# Reading a nanobody interface on an XRE family regulator, one swap at a time

The surface covered here is mostly greasy helix. Tyrosine, leucine, alanine and isoleucine side chains form a nonpolar strip, with a loop carrying a lysine, a proline and a glutamate on one side and a second lysine on the other. The target is an XRE family transcriptional regulator from Bacteria, a family known for binding DNA through a helix-turn-helix. The binder is a nanobody. Every structure described is a model, and every verdict on binding is a prediction based on a modelled interface, not a measurement.

Target sequence: MMTTKISEIISKYRGDKSLRDFATDLSEKMPESISHQTIKNWEEGIKPQYYTILAIFITYDDWRGAFALEILRVLKPELYKPDPIKSA

Starting nanobody: QVQLQESGGGLVQPGGSLRLSCAASGLVDSIKFMGWFRQAPGKEREFVAMIIWRVPITDYADSVKGRFTISRDNGKNTVYLQMDSLKPEDTAVYYCAAHYFVRLGGSDYRAKRSWGQGTQVTVSS

Numbering runs sequentially along each chain. On the target, Tyr50, Tyr51, Leu54, Ala55, Ile58 and Thr59 made up the helical strip, Lys29, Pro31 and Glu32 sat in the loop beside it, and Lys76 and Leu79 lay at the far edge. In the starting nanobody, Phe33 of CDR1 and Met50 and Ile52 of CDR2 covered the strip. Asp59, also in CDR2, formed a salt bridge with the target's Lys76, and CDR3 covered the loop and the end of the strip near Thr59.

## Tyrosine in place of Phe101

With tyrosine in place of Phe101 in CDR3, the design was predicted to weaken binding, and the parent stayed. Phe101 had rested against the target's Ile58 and Thr59. Tyr101 kept both contacts, and its side chain added a hydrogen bond to the backbone of Ile58. The contacts alone don't explain the loss; perhaps the added hydroxyl was poorly suited to a largely nonpolar spot.

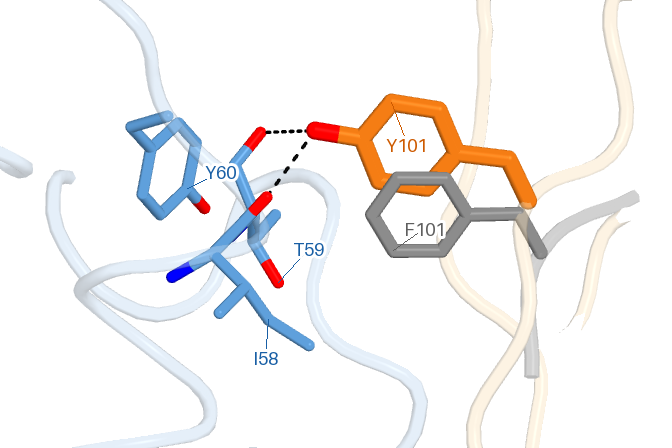
Close-up of tyrosine in place of Phe101 (old side chain gray, new one orange), with the target's Ile58, Thr59 and Tyr60 in blue. These views use one predicted model apiece and draw its polar contacts as dashes; the text follows the consensus of the predictions, so the two can differ.

## Serine in place of His99

Predicted binding was weaker with serine in place of His99, so the parent was kept. His99, in CDR3, had lain against the target's Pro31 and Ala55. The model gave no trustworthy placement for the serine variant, so its contacts can't be read. Serine is small and has no ring, which probably left less to cover the proline.

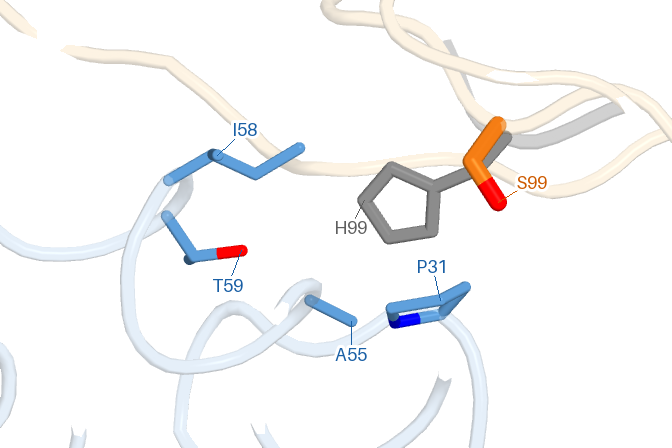
Close-up of serine in place of His99, with the target's Pro31, Ala55, Ile58 and Thr59.

## Asparagine in place of Asp59

Asparagine in place of Asp59 gave a design expected to be a much weaker binder, and it was not carried forward. Asp59 had touched the target's Tyr50 and paired its negative charge with Lys76. Asparagine is similar in size but neutral, so the lost charge is the likely reason, although the variant's own pose was too uncertain to show new contacts.

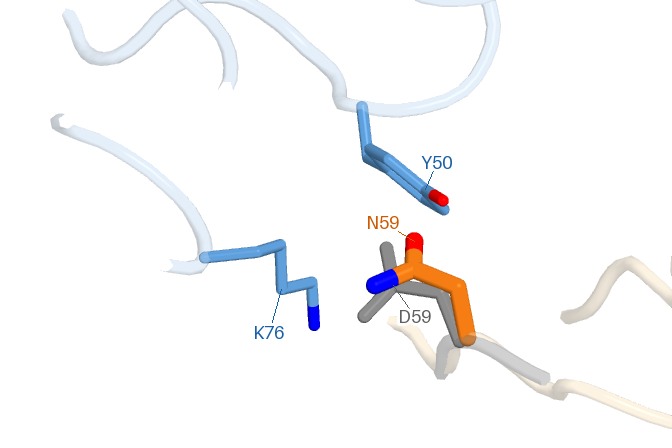
Close-up of asparagine in place of Asp59, laid onto the earlier design's pose, with the target's Tyr50 and Lys76.

## Alanine in place of Arg113

Alanine in place of Arg113 was predicted to strengthen binding, and this design became the parent. Arg113, late in CDR3, had contacted the target's Pro31 and Tyr51 and formed a salt bridge with Glu32. Ala113 kept only the proline contact. A contact list would not have foreseen this gain; holding a long, charged side chain in place may have cost more than its salt bridge returned.

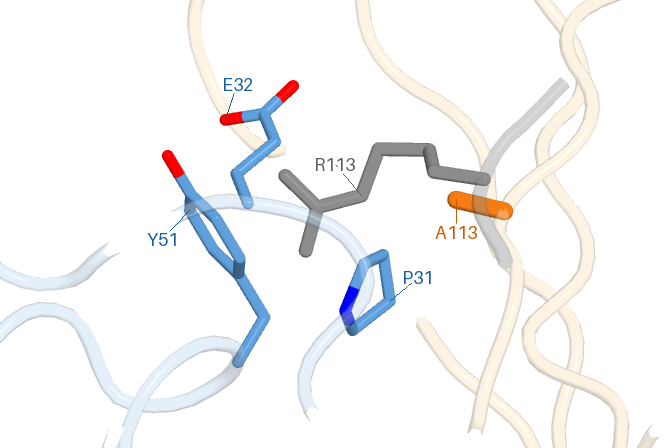
Close-up of alanine in place of Arg113, with the target's Pro31, Glu32 and Tyr51.

## Glycine in place of Tyr109

With glycine in place of Tyr109, predicted binding was much weaker, and the parent stayed. The side chain of Tyr109 had rested on the target's Thr59 and hydrogen-bonded to its backbone. Gly109, with no side chain to offer, only grazed Lys29. Nearby, the binder's Phe101 lost Ile58, and Arg110 lost a hydrogen bond to the backbone of the target's Met30.

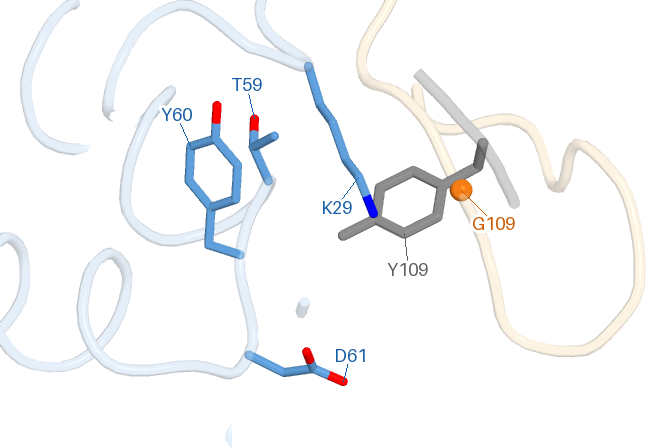
Close-up of glycine in place of Tyr109, with the target's Lys29, Thr59, Tyr60 and Asp61.

## Tryptophan in place of Phe33

Tryptophan in place of Phe33 made a design expected to bind much more weakly, and it was set aside. Phe33 had reached the target's Leu54, Ala55 and Ile58, the heart of the nonpolar strip. Trp33 touched Tyr51 instead and lost all three. Both residues are aromatic, so the larger size of tryptophan is the likelier problem.

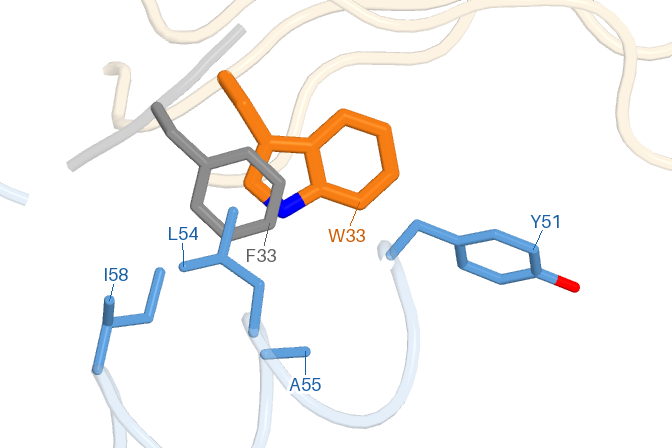
Close-up of tryptophan in place of Phe33, with the target's Tyr51, Leu54, Ala55 and Ile58.

## Leucine in place of Tyr109

Leucine in place of Tyr109 was predicted to weaken binding greatly, leaving the parent unchanged. Leucine is nonpolar, so its side chain could not replace the tyrosine's hydrogen bond to the backbone of the target's Thr59. That may account for the result, but the variant had no dependable modelled pose to confirm it.

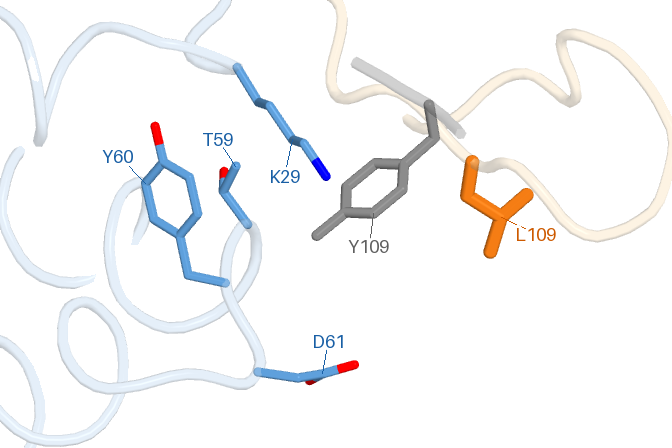
Close-up of leucine in place of Tyr109, with the target's Lys29, Thr59, Tyr60 and Asp61.

## Glutamine in place of His99

The design with glutamine in place of His99 was expected to be a much weaker binder, and the parent held. Glutamine is longer than serine but equally without a ring, which suggests that a flat aromatic face matters beside the target's Pro31 and Ala55. Again, the modelled placement was too unsure to list contacts.

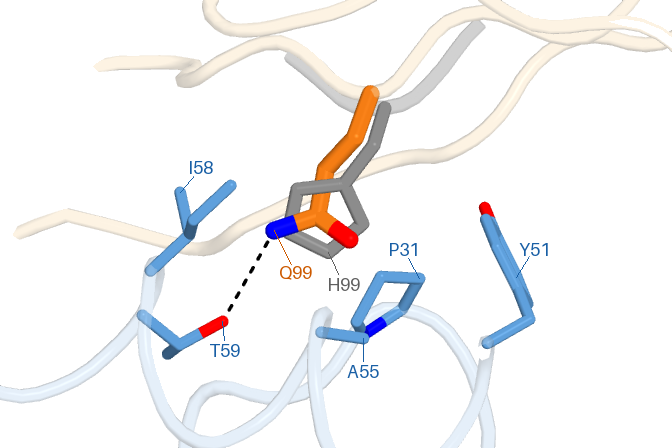
Close-up of glutamine in place of His99, with the target's Pro31, Tyr51, Ala55, Ile58 and Thr59.

## Tyrosine in place of Asp59

Tyrosine in place of Asp59 left predicted binding much weaker, and the swap was dropped. As with asparagine, the negative charge facing the target's Lys76 was gone, and an aromatic ring evidently did not make up for it. No reliable pose emerged.

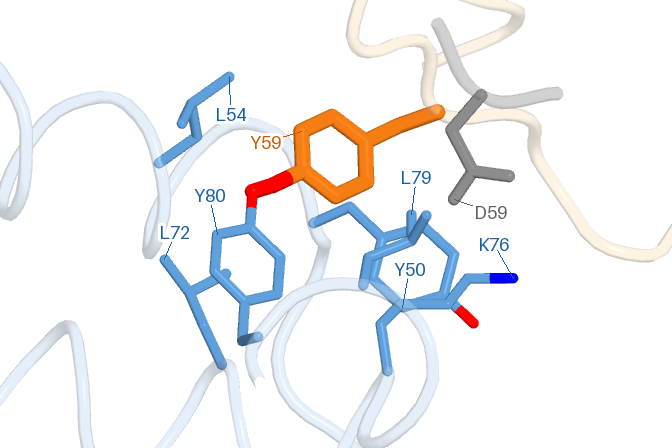
Close-up of tyrosine in place of Asp59, with the target's Tyr50, Leu54, Leu72, Lys76, Leu79 and Tyr80.

## Leucine in place of Phe101, threonine in place of Tyr109, leucine in place of Ala111

Together, these three CDR3 swaps were predicted to strengthen binding, and the design became the parent. Leu101 kept the target's Ile58 but lost Thr59, and Thr109 only brushed Lys29 and Thr59. Leu111 kept the backbone-to-backbone hydrogen bond with Lys29 and the contact with Pro31, and added Ala55 and Thr59. Elsewhere, His99 lost its contacts with Pro31 and Ala55, and Arg110 its hydrogen bond to Met30. The larger nonpolar side chain at 111 may have helped, but nothing here separates the three.

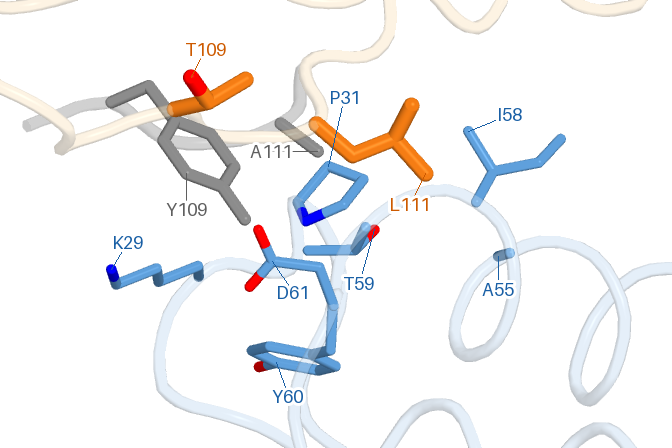
Close-up of leucine in place of Ala111 and threonine in place of Tyr109, with the target's Lys29, Pro31, Ala55, Ile58, Thr59, Tyr60 and Asp61.

## Tyrosine in place of Phe33, glutamate in place of Asp59, glutamate in place of Asp108

This trio gave a design expected to be a much weaker binder, and the parent stayed. Both glutamates kept their salt bridges, Glu59 with the target's Lys76 and Glu108 with Lys29. Tyr33 kept Leu54 and Ile58 but lost Ala55. A hydroxyl placed against the nonpolar strip is one plausible cause, though the swaps were not tested apart.

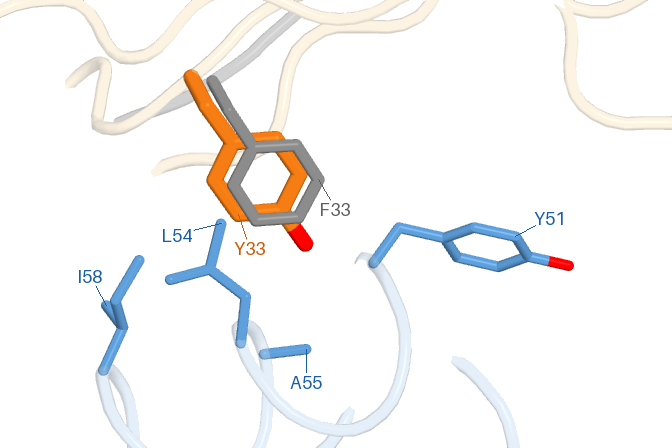
Close-up of tyrosine in place of Phe33, with the target's Tyr51, Leu54, Ala55 and Ile58.

## Glycine in place of Ser30, leucine in place of Phe33, alanine in place of Leu111

Predicted binding was much weaker with these three swaps, and none was carried forward. Position 30 had no steady contact before or after. Leu33 touched the target's Tyr51, Leu54 and Ile58 but not Ala55, while Ala111 lost Pro31 and Ala55. The binder's Phe47 and Met50 also let go of Tyr51, and Leu101 of Ile58. Less nonpolar bulk at 33 and 111 fits this loosening, without showing which swap mattered more.

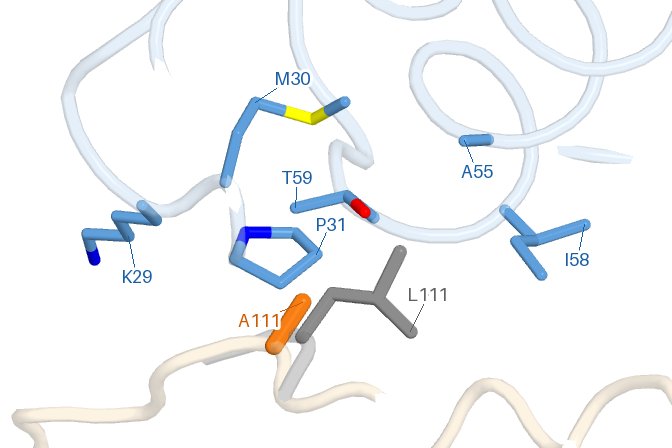
Close-up of alanine in place of Leu111, with the target's Lys29, Met30, Pro31, Ala55, Ile58 and Thr59.

## Tyrosine in place of Leu101

Tyrosine in place of Leu101 was predicted to weaken binding greatly, so the parent remained. Tyr101 still touched the target's Ile58 and its side chain gained a hydrogen bond to that residue's backbone, while neighbouring Leu111 exchanged Thr59 for Ile58. As with the earlier tyrosine here, an extra hydrogen bond did not pay, perhaps because the hydroxyl sat poorly in nonpolar surroundings.

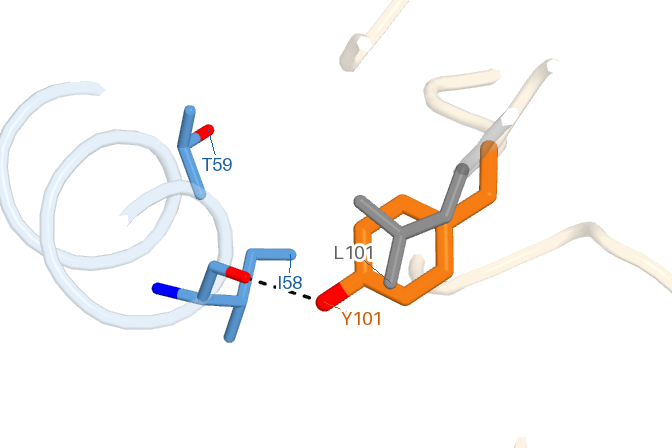
Close-up of tyrosine in place of Leu101, with the target's Ile58 and Thr59.

## Leucine in place of Ile57

Leucine in place of Ile57 left predicted binding essentially unchanged, and the parent was kept. Both side chains, at the edge of CDR2, rested on the target's Leu79. They are nonpolar and equal in size, so either seems to serve.

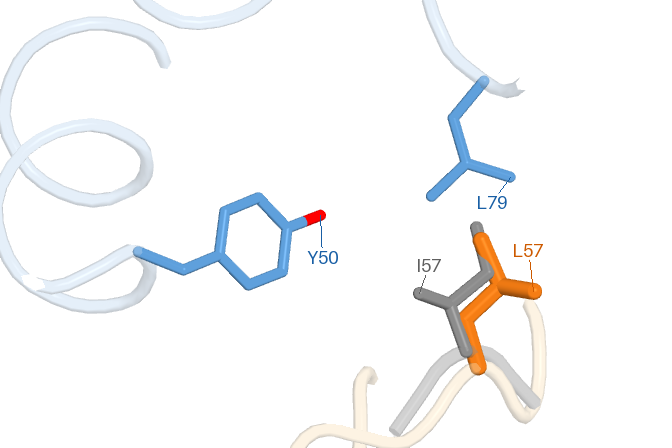
Close-up of leucine in place of Ile57, with the target's Tyr50 and Leu79.

## Tyrosine in place of His99

Predicted binding was stronger with tyrosine in place of His99, and this design became the parent. In the previous parent, His99 had only skimmed the target's Pro31 and Glu32. Tyr99 settled firmly against Pro31, and the binder's Phe33 gained Tyr51. A larger aromatic ring probably covers the proline better.

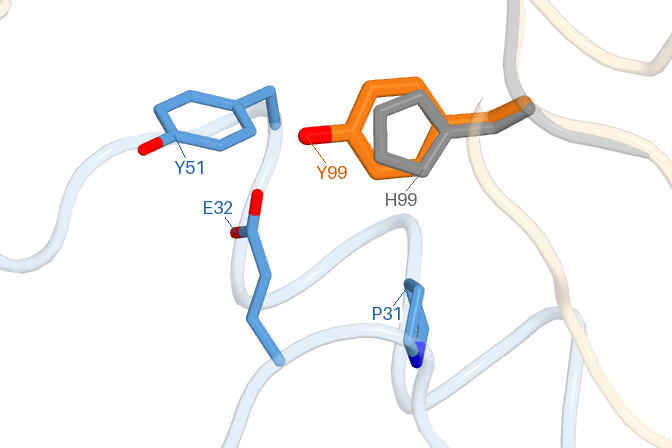
Close-up of tyrosine in place of His99, with the target's Pro31, Glu32 and Tyr51.

## Tryptophan in place of Tyr99

Tryptophan in place of Tyr99 was predicted to bind about as well as the parent, which stayed. Trp99 moved its contact from the target's Pro31 to Tyr51, and the binder's Met50 lost Leu54. The site seems to accept either large aromatic side chain.

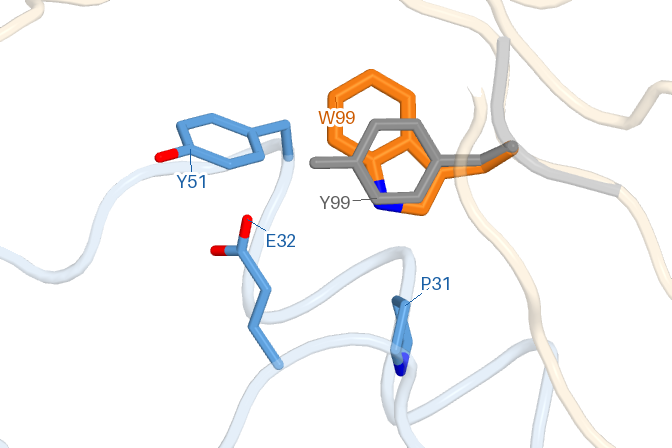
Close-up of tryptophan in place of Tyr99, with the target's Pro31, Glu32 and Tyr51.

## Tyrosine in place of Phe33, leucine in place of Ile57, valine in place of Leu111

These swaps together made a design expected to bind much more weakly, and the parent was retained. No trustworthy pose was available. Leucine at 57 had been neutral alone, so suspicion falls on the polar hydroxyl at 33 and the smaller side chain at 111, which remain unseparated.

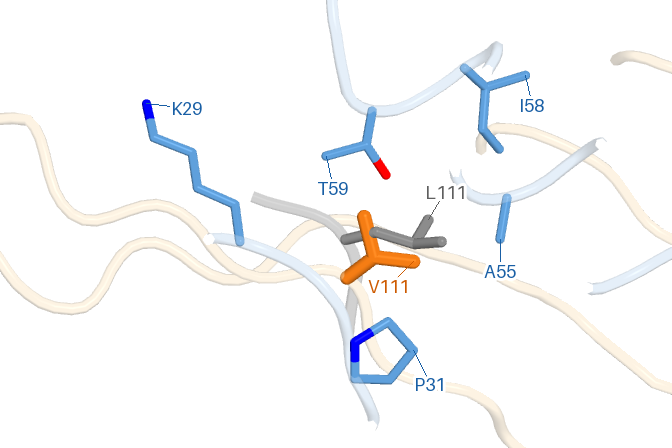
Close-up of valine in place of Leu111, with the target's Lys29, Pro31, Ala55, Ile58 and Thr59.

## Alanine in place of Tyr99

Alanine in place of Tyr99 was predicted to weaken binding greatly, and the parent stood. Ala99 had no steady contact with the target, the whole modelled pose shifted, and Phe33 lost the target's Tyr51. Without the ring, little was left to cover Pro31.

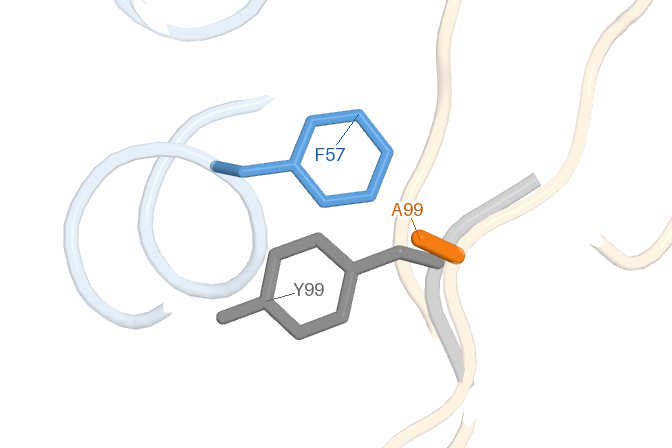
Close-up of alanine in place of Tyr99, with the old binder laid onto the new pose and the target's Phe57 drawn.

## The best design

The best design was the parent that carried Tyr99, Leu101, Thr109, Leu111 and Ala113. It was predicted to bind far more strongly than the starting nanobody.

Final nanobody: QVQLQESGGGLVQPGGSLRLSCAASGLVDSIKFMGWFRQAPGKEREFVAMIIWRVPITDYADSVKGRFTISRDNGKNTVYLQMDSLKPEDTAVYYCAAYYLVRLGGSDTRLKASWGQGTQVTVSS

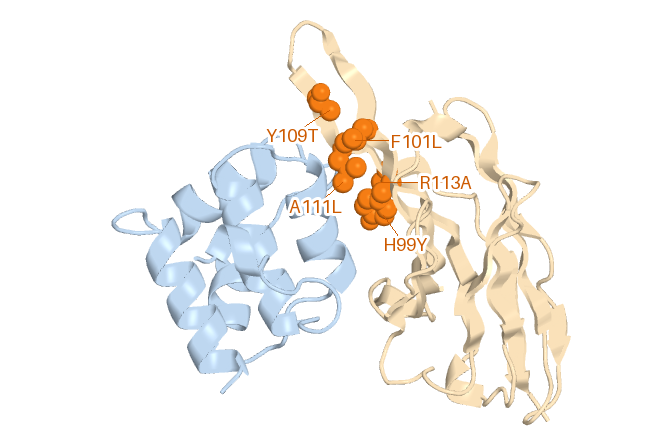
The whole final complex, with the target pale blue, the binder pale orange and the side chains that differ from the start shown as orange spheres.

## What this target wants from a binder

The predictions favored a nonpolar centre with a few well-placed charges. At position 33, phenylalanine suited the strip formed by the target's Leu54, Ala55 and Ile58. Tryptophan failed there alone, while tyrosine and leucine failed only in company, so the case against them is weaker. Position 99 called for a large aromatic residue near Pro31 and Tyr51: tyrosine and tryptophan did about equally well, and small or ringless side chains did poorly.

Position 59 needed a negative charge facing Lys76. Aspartate is the safe choice, since glutamate kept the salt bridge but appeared only in a losing trio. Asp108 made a similar pairing with Lys29 and is worth keeping. Not every charge helped, however: alanine was preferred to arginine at 113, despite the lost salt bridge with Glu32.

At 101, tyrosine lost to both phenylalanine and leucine, so an added hydrogen bond should not be assumed to help. Leucine at 111 looks favorable, but it arrived with two other swaps and was only ever removed alongside others. Tyr109 mattered in the earlier parent, yet threonine was tolerated once 101 and 111 had changed too. Position 57 accepted isoleucine or leucine against Leu79.